The target is tubulin-specific chaperone A from Sordariomycetes: MPPPSQLAIATSSVNRLLKEEASYHKELEQEEAKVQALKDKIDAGSEDENATYMLKQQQTALEQTKAVFEPLRQNIATAVEKLEEQLAVSEQLNAPQEQVQQAKETLAKGKATQTDA

The starting binder is a nanobody, numbered sequentially along its chain: QVQLVESGGGLVQPGGSLRLSCAASGFNFEEYNMNWVRQPPGKGLEWVSGINVLKGKATYADSVEGRFTIIRDNDKKMVYLQMTSLKTEDTAVYYCAREGYFSSSDYYFGLQVEGQGTQVTVSS

The predicted pose of the binder on its target:
């Protein structure tokens, strides 16, 4: 088998990062909900001393998850730029149409996430 | 020099299992996100799974989620892909890839495929 093309690699790199970002957004939502549930339990007069400890632990997890987004967005922006470069080169070299189409679709997804921030 | 050596591929029947291995050398392994990508016959490259450094978080493409597990062993400098419930559409050459970030090396951002891959064929 010949090695994968640079266009295919750049396309896969963007897809990987977008999947990671989506996964962290889901994790963030789940962690925020857990924090709120613990706060509500404590505000309702919980007798469980572990609730305060669990809140602190959950708040730490939430802050760790929040911290991943800045470097992840930077990596996505870099991968999108690389994909743009490889797409331009590949069109000049008459690359296979399927790969070019996949790359264009992936590029659109990558650019869309950059504008949502 | 960066070296990634994939192994463990083979011929299996649908529903079967395989475990792929990737031996890494030539770089500070525990500082890099590691990934599996695959190239089905006559198709482009498809990202399969990744495991990051920051939280050890594993992520999977929708087509393999629930069936594949990525495992990282920093002591042995190894990445594994445990594959179960294999389907004919999983047939591909599988590559291990190091992930470069903007702040690391200057020319190679994104997935860095260095090895020759390992062939997985799922056929009746």
């Amino acid at each position: 088998m010949p090695p994968p093309s640079q266009l295919a690699i750049a396309t896969s790199s963007v897809n990987r990062l977008l999947k990671e970002e989506a996964s962290y957004h889901k994790e963030l939502e789940q962690e925020e909900a857990k924090v709120q549930a613990l706060k509500d339990k404590i505000d309702a007069g919980s007798e469980d001393e572990n609730a305060t400890y669990m809140l602190k632990q959950q708040q730490t997890a939430l802050e760790q998850t929040k911290a991943v987004f800045e470097p992840l967005r930077q990596n996505i922006a870099t991968a999108v730029e690389k994909l743009e470069e490889q797409l331009a080169v590949s069109e000049q070299l008459n690359a296979p149409q399927e790969q070019v189409q996949q790359a264009k679709e992936t590029l659109a997804k990558g650019k869309a996430t950059q504008t949502d921030a | 020099q960066v070296q990634l050596v994939e192994s463990g591929g083979g011929l299996v029947q649908p529903g079967g299992s395989l475990r792929l291995s990737c031996a890494a050398s030539g770089f500070n392994f525990e500082e890099y996100n590691m990934n599996w990508v695959r190239q089905p016959p006559g198709k482009g490259l498809e990202w399969v799974s990744g495991i990051n450094v920051l939280k050890g978080k594993a992520t999977y493409a929708d087509s393999v989620e629930g069936r594949f597990t990525i495992i990282r062993d920093n002591d042995k400098k190894m990445v594994y892909l445990q594959m179960t419930s294999l389907k004919t559409e999983d047939t591909a050459v599988y590559y291990c890839a190091r992930e470069g970030y903007f702040s690391s090396s200057d020319y190679y951002f994104g997935l860095q495929v260095e090895g020759q891959g390992t062939q997985v064929t799922v056929s009746s």

The site is mostly helical. On the target, Pro4, Ala8 and Ile9 form a nonpolar patch, followed by Ser12, Ser13 and a charged stretch comprising Arg16, Lys19, Glu20, Glu27 and Glu31. A further helical surface runs from Ala61 to Lys82. Every structure and binding effect described here is computed rather than measured.

Each round applies substitutions to the best design so far.

## Round 1

Asn33Phe/Glu99Met/Val113Ile alters two regions. Binder Asn33 grazes target Arg16, with which binder Glu99 forms a salt bridge, while Val113 rests on target Pro4 and Ile9. Predicted affinity falls, and the starting design stays. No reliable pose emerges; losing the salt bridge is a plausible cause, though the three substitutions cannot be separated.

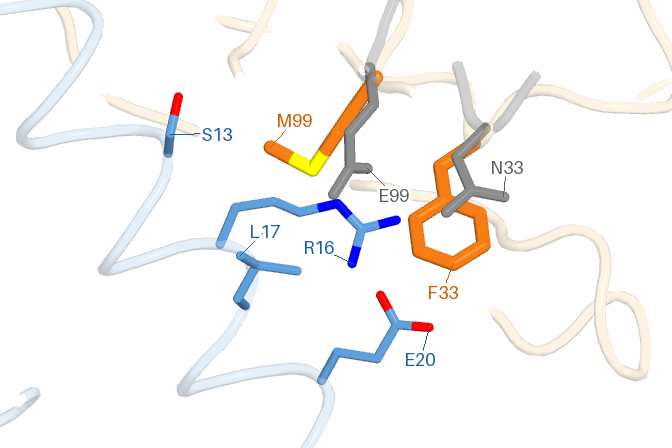
Glu99Met and Asn33Phe near target Ser13, Arg16, Leu17 and Glu20, with old side chains gray, new ones orange and target residues blue. Dashes in these pictures mark polar contacts in a single prediction; some don't hold up in repeat predictions, and the text doesn't count them.

## Round 2

In Leu54Phe/Phe102Tyr, the original leucine lies against target Val68 and the phenylalanine only brushes target Asn75. Predicted affinity rises sharply, and both substitutions are kept. Phe54 reaches target Tyr24 as well as Val68, and Tyr102 packs against target Leu17 and Asn75. Broader aromatic packing probably helps, at either position or both.

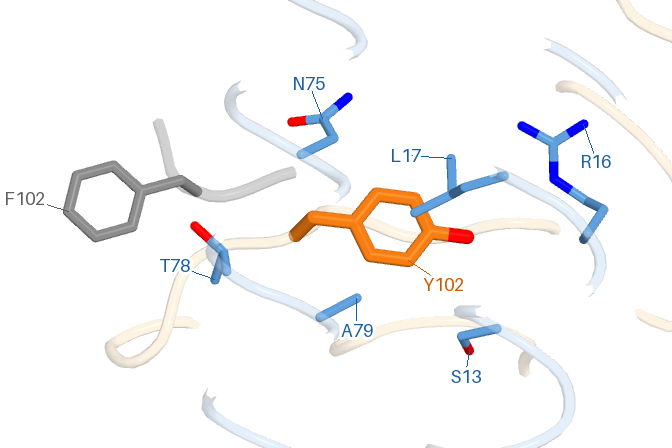
Phe102Tyr with target Arg16, Leu17, Asn75 and Thr78.

## Round 3

Ser103Tyr/Leu111Ser replaces a serine that skims target Thr78 and a leucine that contacts target Ser12 and makes a backbone hydrogen bond to Ser13. Predicted binding is much weaker. The variant cannot be placed with confidence, possibly because serine at 111 leaves too little side chain against the helix.

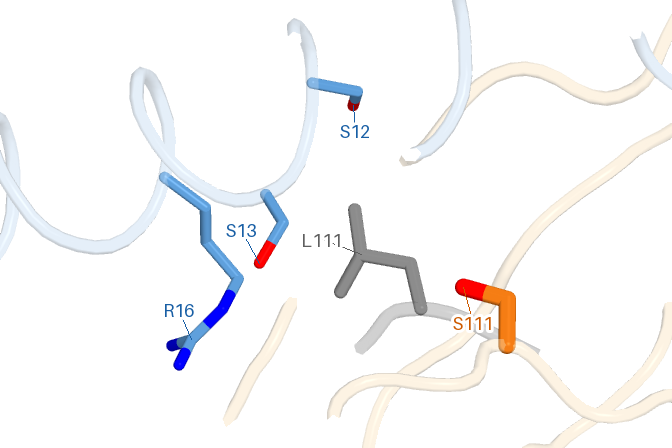
Leu111Ser with target Ser12, Ser13 and Arg16.

## Round 4

Asn35Arg/Glu99Asp changes two residues that lean on target Arg16, the glutamate also pairing with its charge. The variant greatly underperforms in silico. Asp99 keeps the salt bridge but not the packing. Arg35 pairs with target Glu20 yet sits close to target Arg16, where repulsion may outweigh that gain.

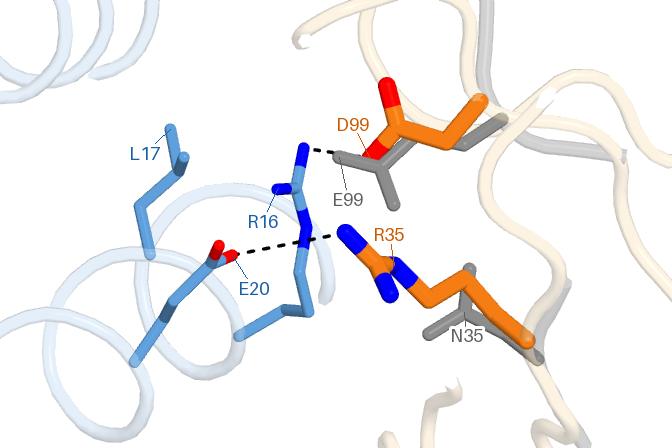
Glu99Asp and Asn35Arg beside target Arg16, Leu17 and Glu20.

## Round 5

Before Lys55Arg/Ser103Val, the lysine forms salt bridges with target Glu27 and Glu31 and a hydrogen bond with Thr65; the serine just reaches target Thr78. Predicted affinity decreases steeply. Arg55 retains those polar bonds but stops packing against target Glu27, and Val103 has no lasting contact. Packing on target Leu17 and Lys82 also disappears, suggesting that preserving charge does not ensure the same fit.

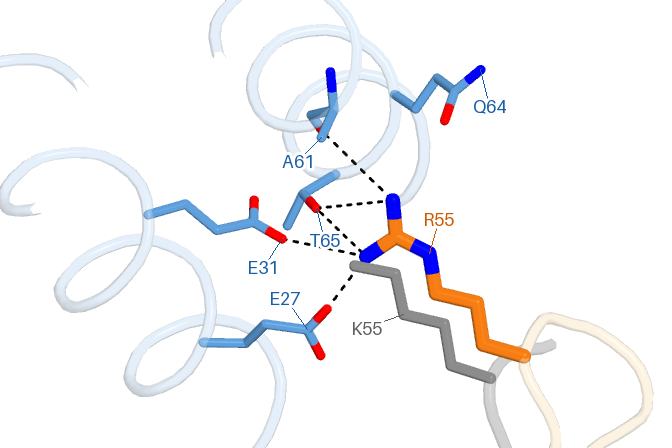
Lys55Arg among target Glu27, Glu31, Ala61 and Thr65.

## Round 6

Lys55Met/Gly110Gln exchanges the lysine bridging target Glu27 and Glu31, along with a glycine in faint contact with target Ser13. This is expected to be a far weaker binder. No dependable pose is found. Methionine cannot pair with the glutamates, and glutamine may not fit where glycine does.

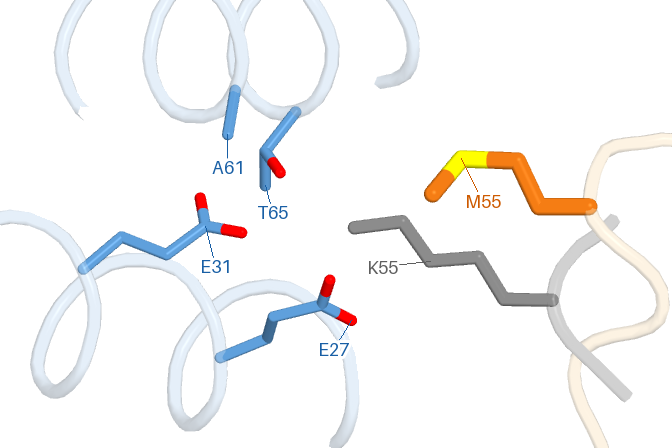
Lys55Met among target Glu27, Glu31, Ala61 and Thr65.

## Round 7

Phe54Glu/Phe109Arg/Leu111Arg involves three packing residues: Phe54 on target Tyr24 and Val68, Phe109 on target Ala79 and Lys82, and Leu111 on target Ser12. Predicted affinity falls sharply. The binding geometry is uncertain, but burying charges in place of hydrophobic side chains is probably costly.

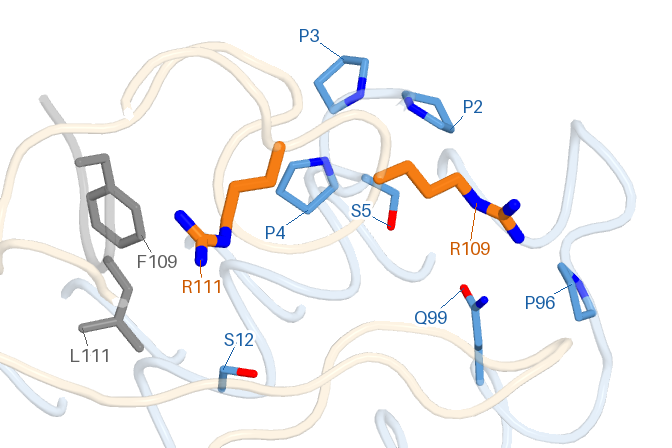
Phe109Arg and Leu111Arg, overlaid on the earlier design's pose, with target Pro4, Ser5, Ser12 and Gln99.

## Round 8

With Phe54Ser/Lys57Trp, the outgoing phenylalanine covers target Tyr24 and Val68, while the lysine contacts target Ser23 and Tyr24 and pairs with Glu27. Predicted binding is far weaker. Ser54 makes no persistent contact, and Trp57 lies against target Glu27 without a complementary charge. The lost packing and lost salt bridge may both contribute.

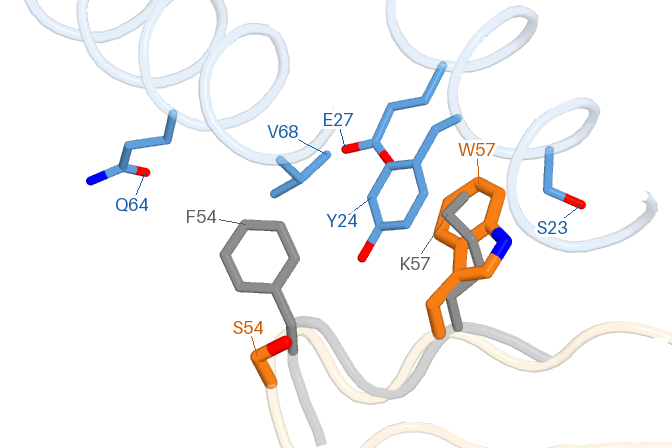
Lys57Trp and Phe54Ser with target Ser23, Tyr24, Glu27 and Val68.

## Round 9

Lys55Asn/Glu99Gln puts amides in place of the lysine paired with target Glu27 and Glu31 and the glutamate paired with target Arg16. The variant underperforms in silico by a wide margin. It yields no trustworthy pose, consistent with a need for charge at one or both positions.

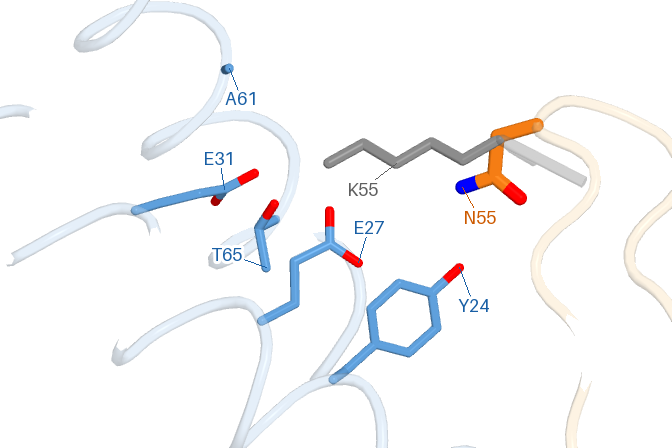
Lys55Asn, overlaid on the earlier design's pose, with target Tyr24, Glu27, Glu31 and Thr65.

## Round 10

Thr59Phe/Ser104Val is applied to the round 2 design, still the best so far, whose Thr59 touches target Lys19 and whose Ser104 grazes target Thr78. Predicted affinity increases, and the pair is carried forward. Phe59 spreads over target Arg16, Lys19 and Glu20, and Val104 makes a backbone hydrogen bond to target Lys82. Binder Asn35 and Asn52 also gain hydrogen bonds to target Arg16. Either substitution could account for the improvement.

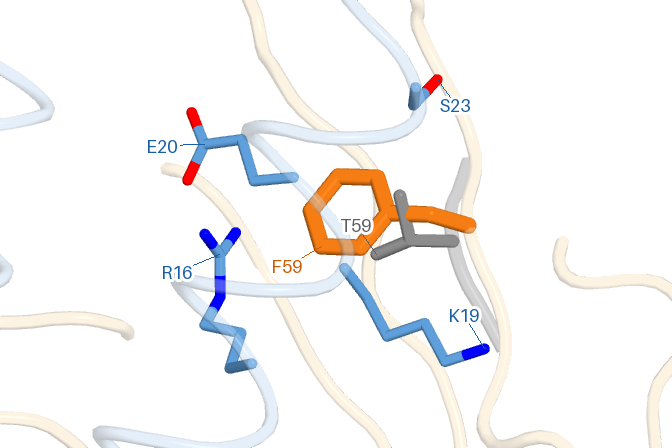
Thr59Phe beside target Arg16, Lys19, Glu20 and Ser23.

## Round 11

Phe59Thr/Tyr101Gly reverts the ring lying over target Arg16, Lys19 and Glu20 and removes a tyrosine with no stable target contact. Predicted affinity decreases, so the round 10 design stands. Thr59 packs only against target Glu20, and Gly101 finds no steady partner. Reduced coverage may matter in this background, although binder Trp47 also loses contacts with target Ser12 and Asn15.

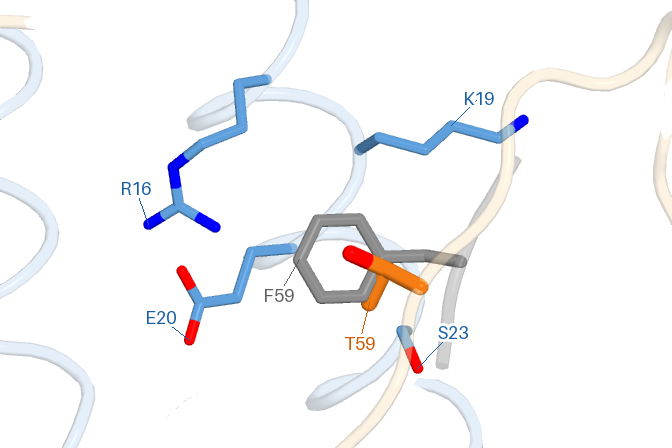
Phe59Thr beside target Arg16, Lys19, Glu20 and Ser23.

## Round 12

Ala58Ile/Phe59Thr/Tyr101Gly repeats those two substitutions and also replaces an alanine that scarcely meets target Ser23. The variant outperforms the best design so far in silico and succeeds it. Thr59 now hydrogen-bonds to target Arg16, and binder Leu45 gains packing against target Ala8, Ile9 and Ser12. Only Ala58Ile distinguishes this variant from the previous one, so it earns the credit in this background. Ile58 has no steady target contact to explain that; it may act indirectly by shifting how the nanobody sits.

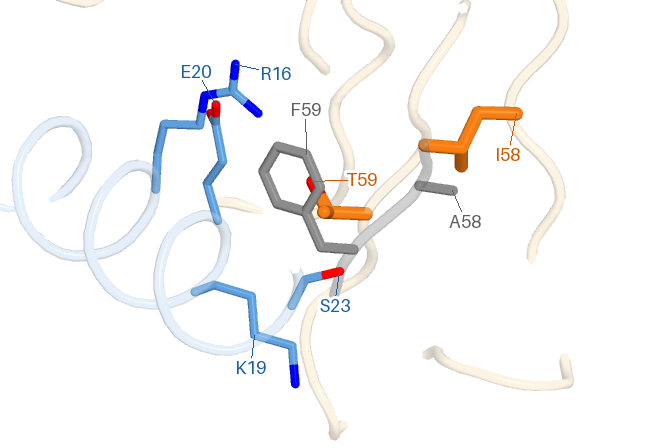
Phe59Thr and Ala58Ile beside target Arg16, Lys19, Glu20 and Ser23.

## Round 13

Ahead of Phe109Leu/Leu111Thr, the phenylalanine only brushes target Lys82, whereas the leucine nestles against target Ser12, Ser13 and Arg16. Predicted binding is much weaker. No convincing pose results, as with serine or arginine at 111. This points to a need for leucine's nonpolar bulk, although that position is never changed alone.

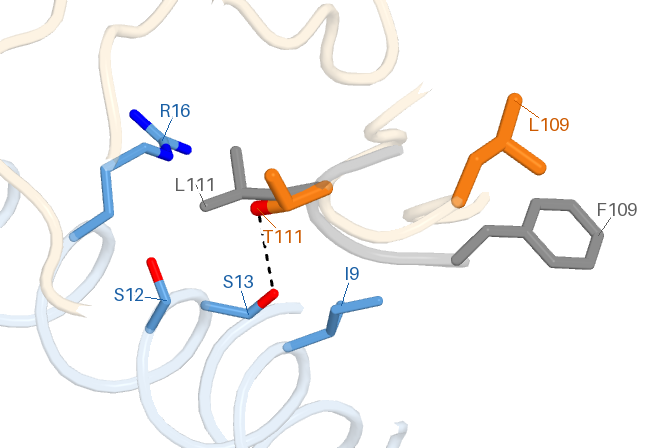
Leu111Thr and Phe109Leu with target Ile9, Ser12, Ser13 and Arg16.

## Round 14

Asn52Phe/Val113Ile replaces an asparagine hydrogen-bonded to target Arg16 and Glu20 and a valine resting on target Pro4. Predicted affinity falls steeply. Phe52 touches the same charged pair but cannot hydrogen-bond through its ring, which likely leaves them less well satisfied. Ile113 contacts target Ile9 instead of Pro4.

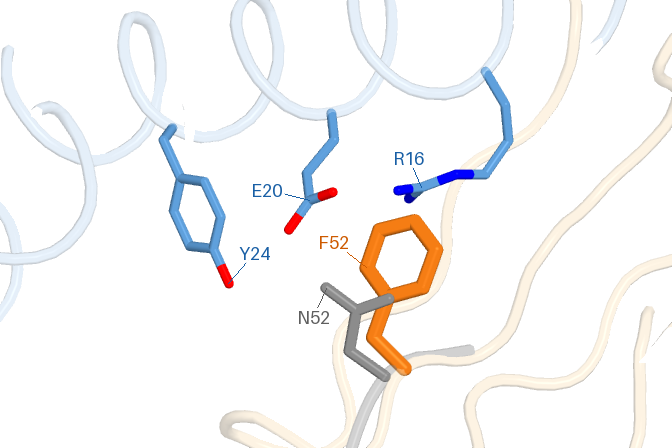
Asn52Phe with target Arg16, Glu20 and Tyr24.

## Round 15

Asn52Trp/Tyr108Leu/Phe109Gln changes that same asparagine, a tyrosine spanning target Leu17, Asn75, Thr78 and Ala79, and the phenylalanine skimming target Lys82. The result is expected to be a much weaker binder. Trp52 trades hydrogen bonds for packing, Leu108 loses steady contact, and Gln109 makes a backbone hydrogen bond to target Lys82. The losses at 52 and 108 plausibly outweigh that new bond.

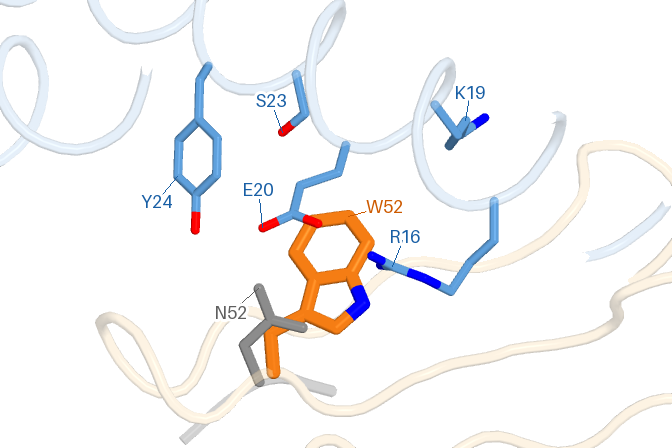
Asn52Trp with target Arg16, Lys19, Glu20 and Tyr24.

## The final design

The best design overall comes from round 12: QVQLVESGGGLVQPGGSLRLSCAASGFNFEEYNMNWVRQPPGKGLEWVSGINVFKGKITYADSVEGRFTIIRDNDKKMVYLQMTSLKTEDTAVYYCAREGGYSVSDYYFGLQVEGQGTQVTVSS

It carries Leu54Phe/Ala58Ile/Tyr101Gly/Phe102Tyr/Ser104Val, with position 59 back at threonine. Its predicted binding is far stronger than the starting design's, and its interface is modelled with confidence.

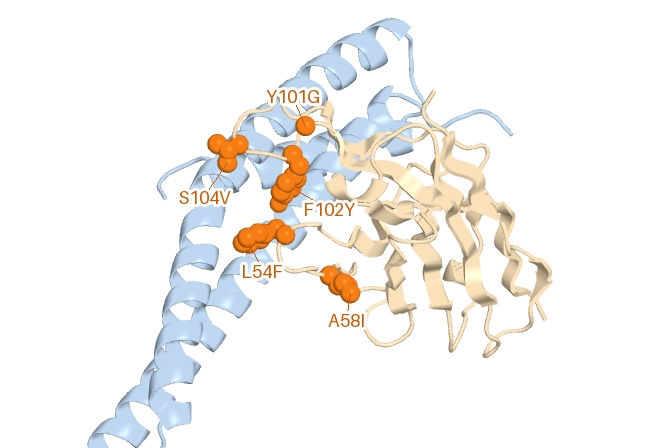
The whole final complex, with the target pale blue, the binder pale orange and side chains that differ from the start as orange spheres.

## What the predictions favor

Because substitutions come in groups, most preferences are inferences. Along the charged stretch, the predictions favor complementary partners: binder Lys55 and Lys57 at target Glu27, with Lys55 also reaching target Glu31; Glu99 at target Arg16; and Asp62 at target Lys19. A small polar side chain, binder Asn52, links target Arg16 and Glu20.

Around this center, they favor hydrophobic and aromatic packing. Binder Leu45 and Val113 cover the nonpolar patch, Trp47 and Leu111 lie against target Arg16, and Phe54 meets target Val68. Binder Tyr102 and Tyr108 connect the target's Leu17–Glu20 region with its Asn75. Isoleucine is favored at binder position 58, at least alongside Thr59 and Gly101, despite lacking a steady contact.

The predictions disfavor variants that neutralize or reshape the binder's charges at 55, 57 and 99, bring arginine to 35, place bulky rings at 52, shrink Tyr108, or put polar or charged side chains at 54 and 111.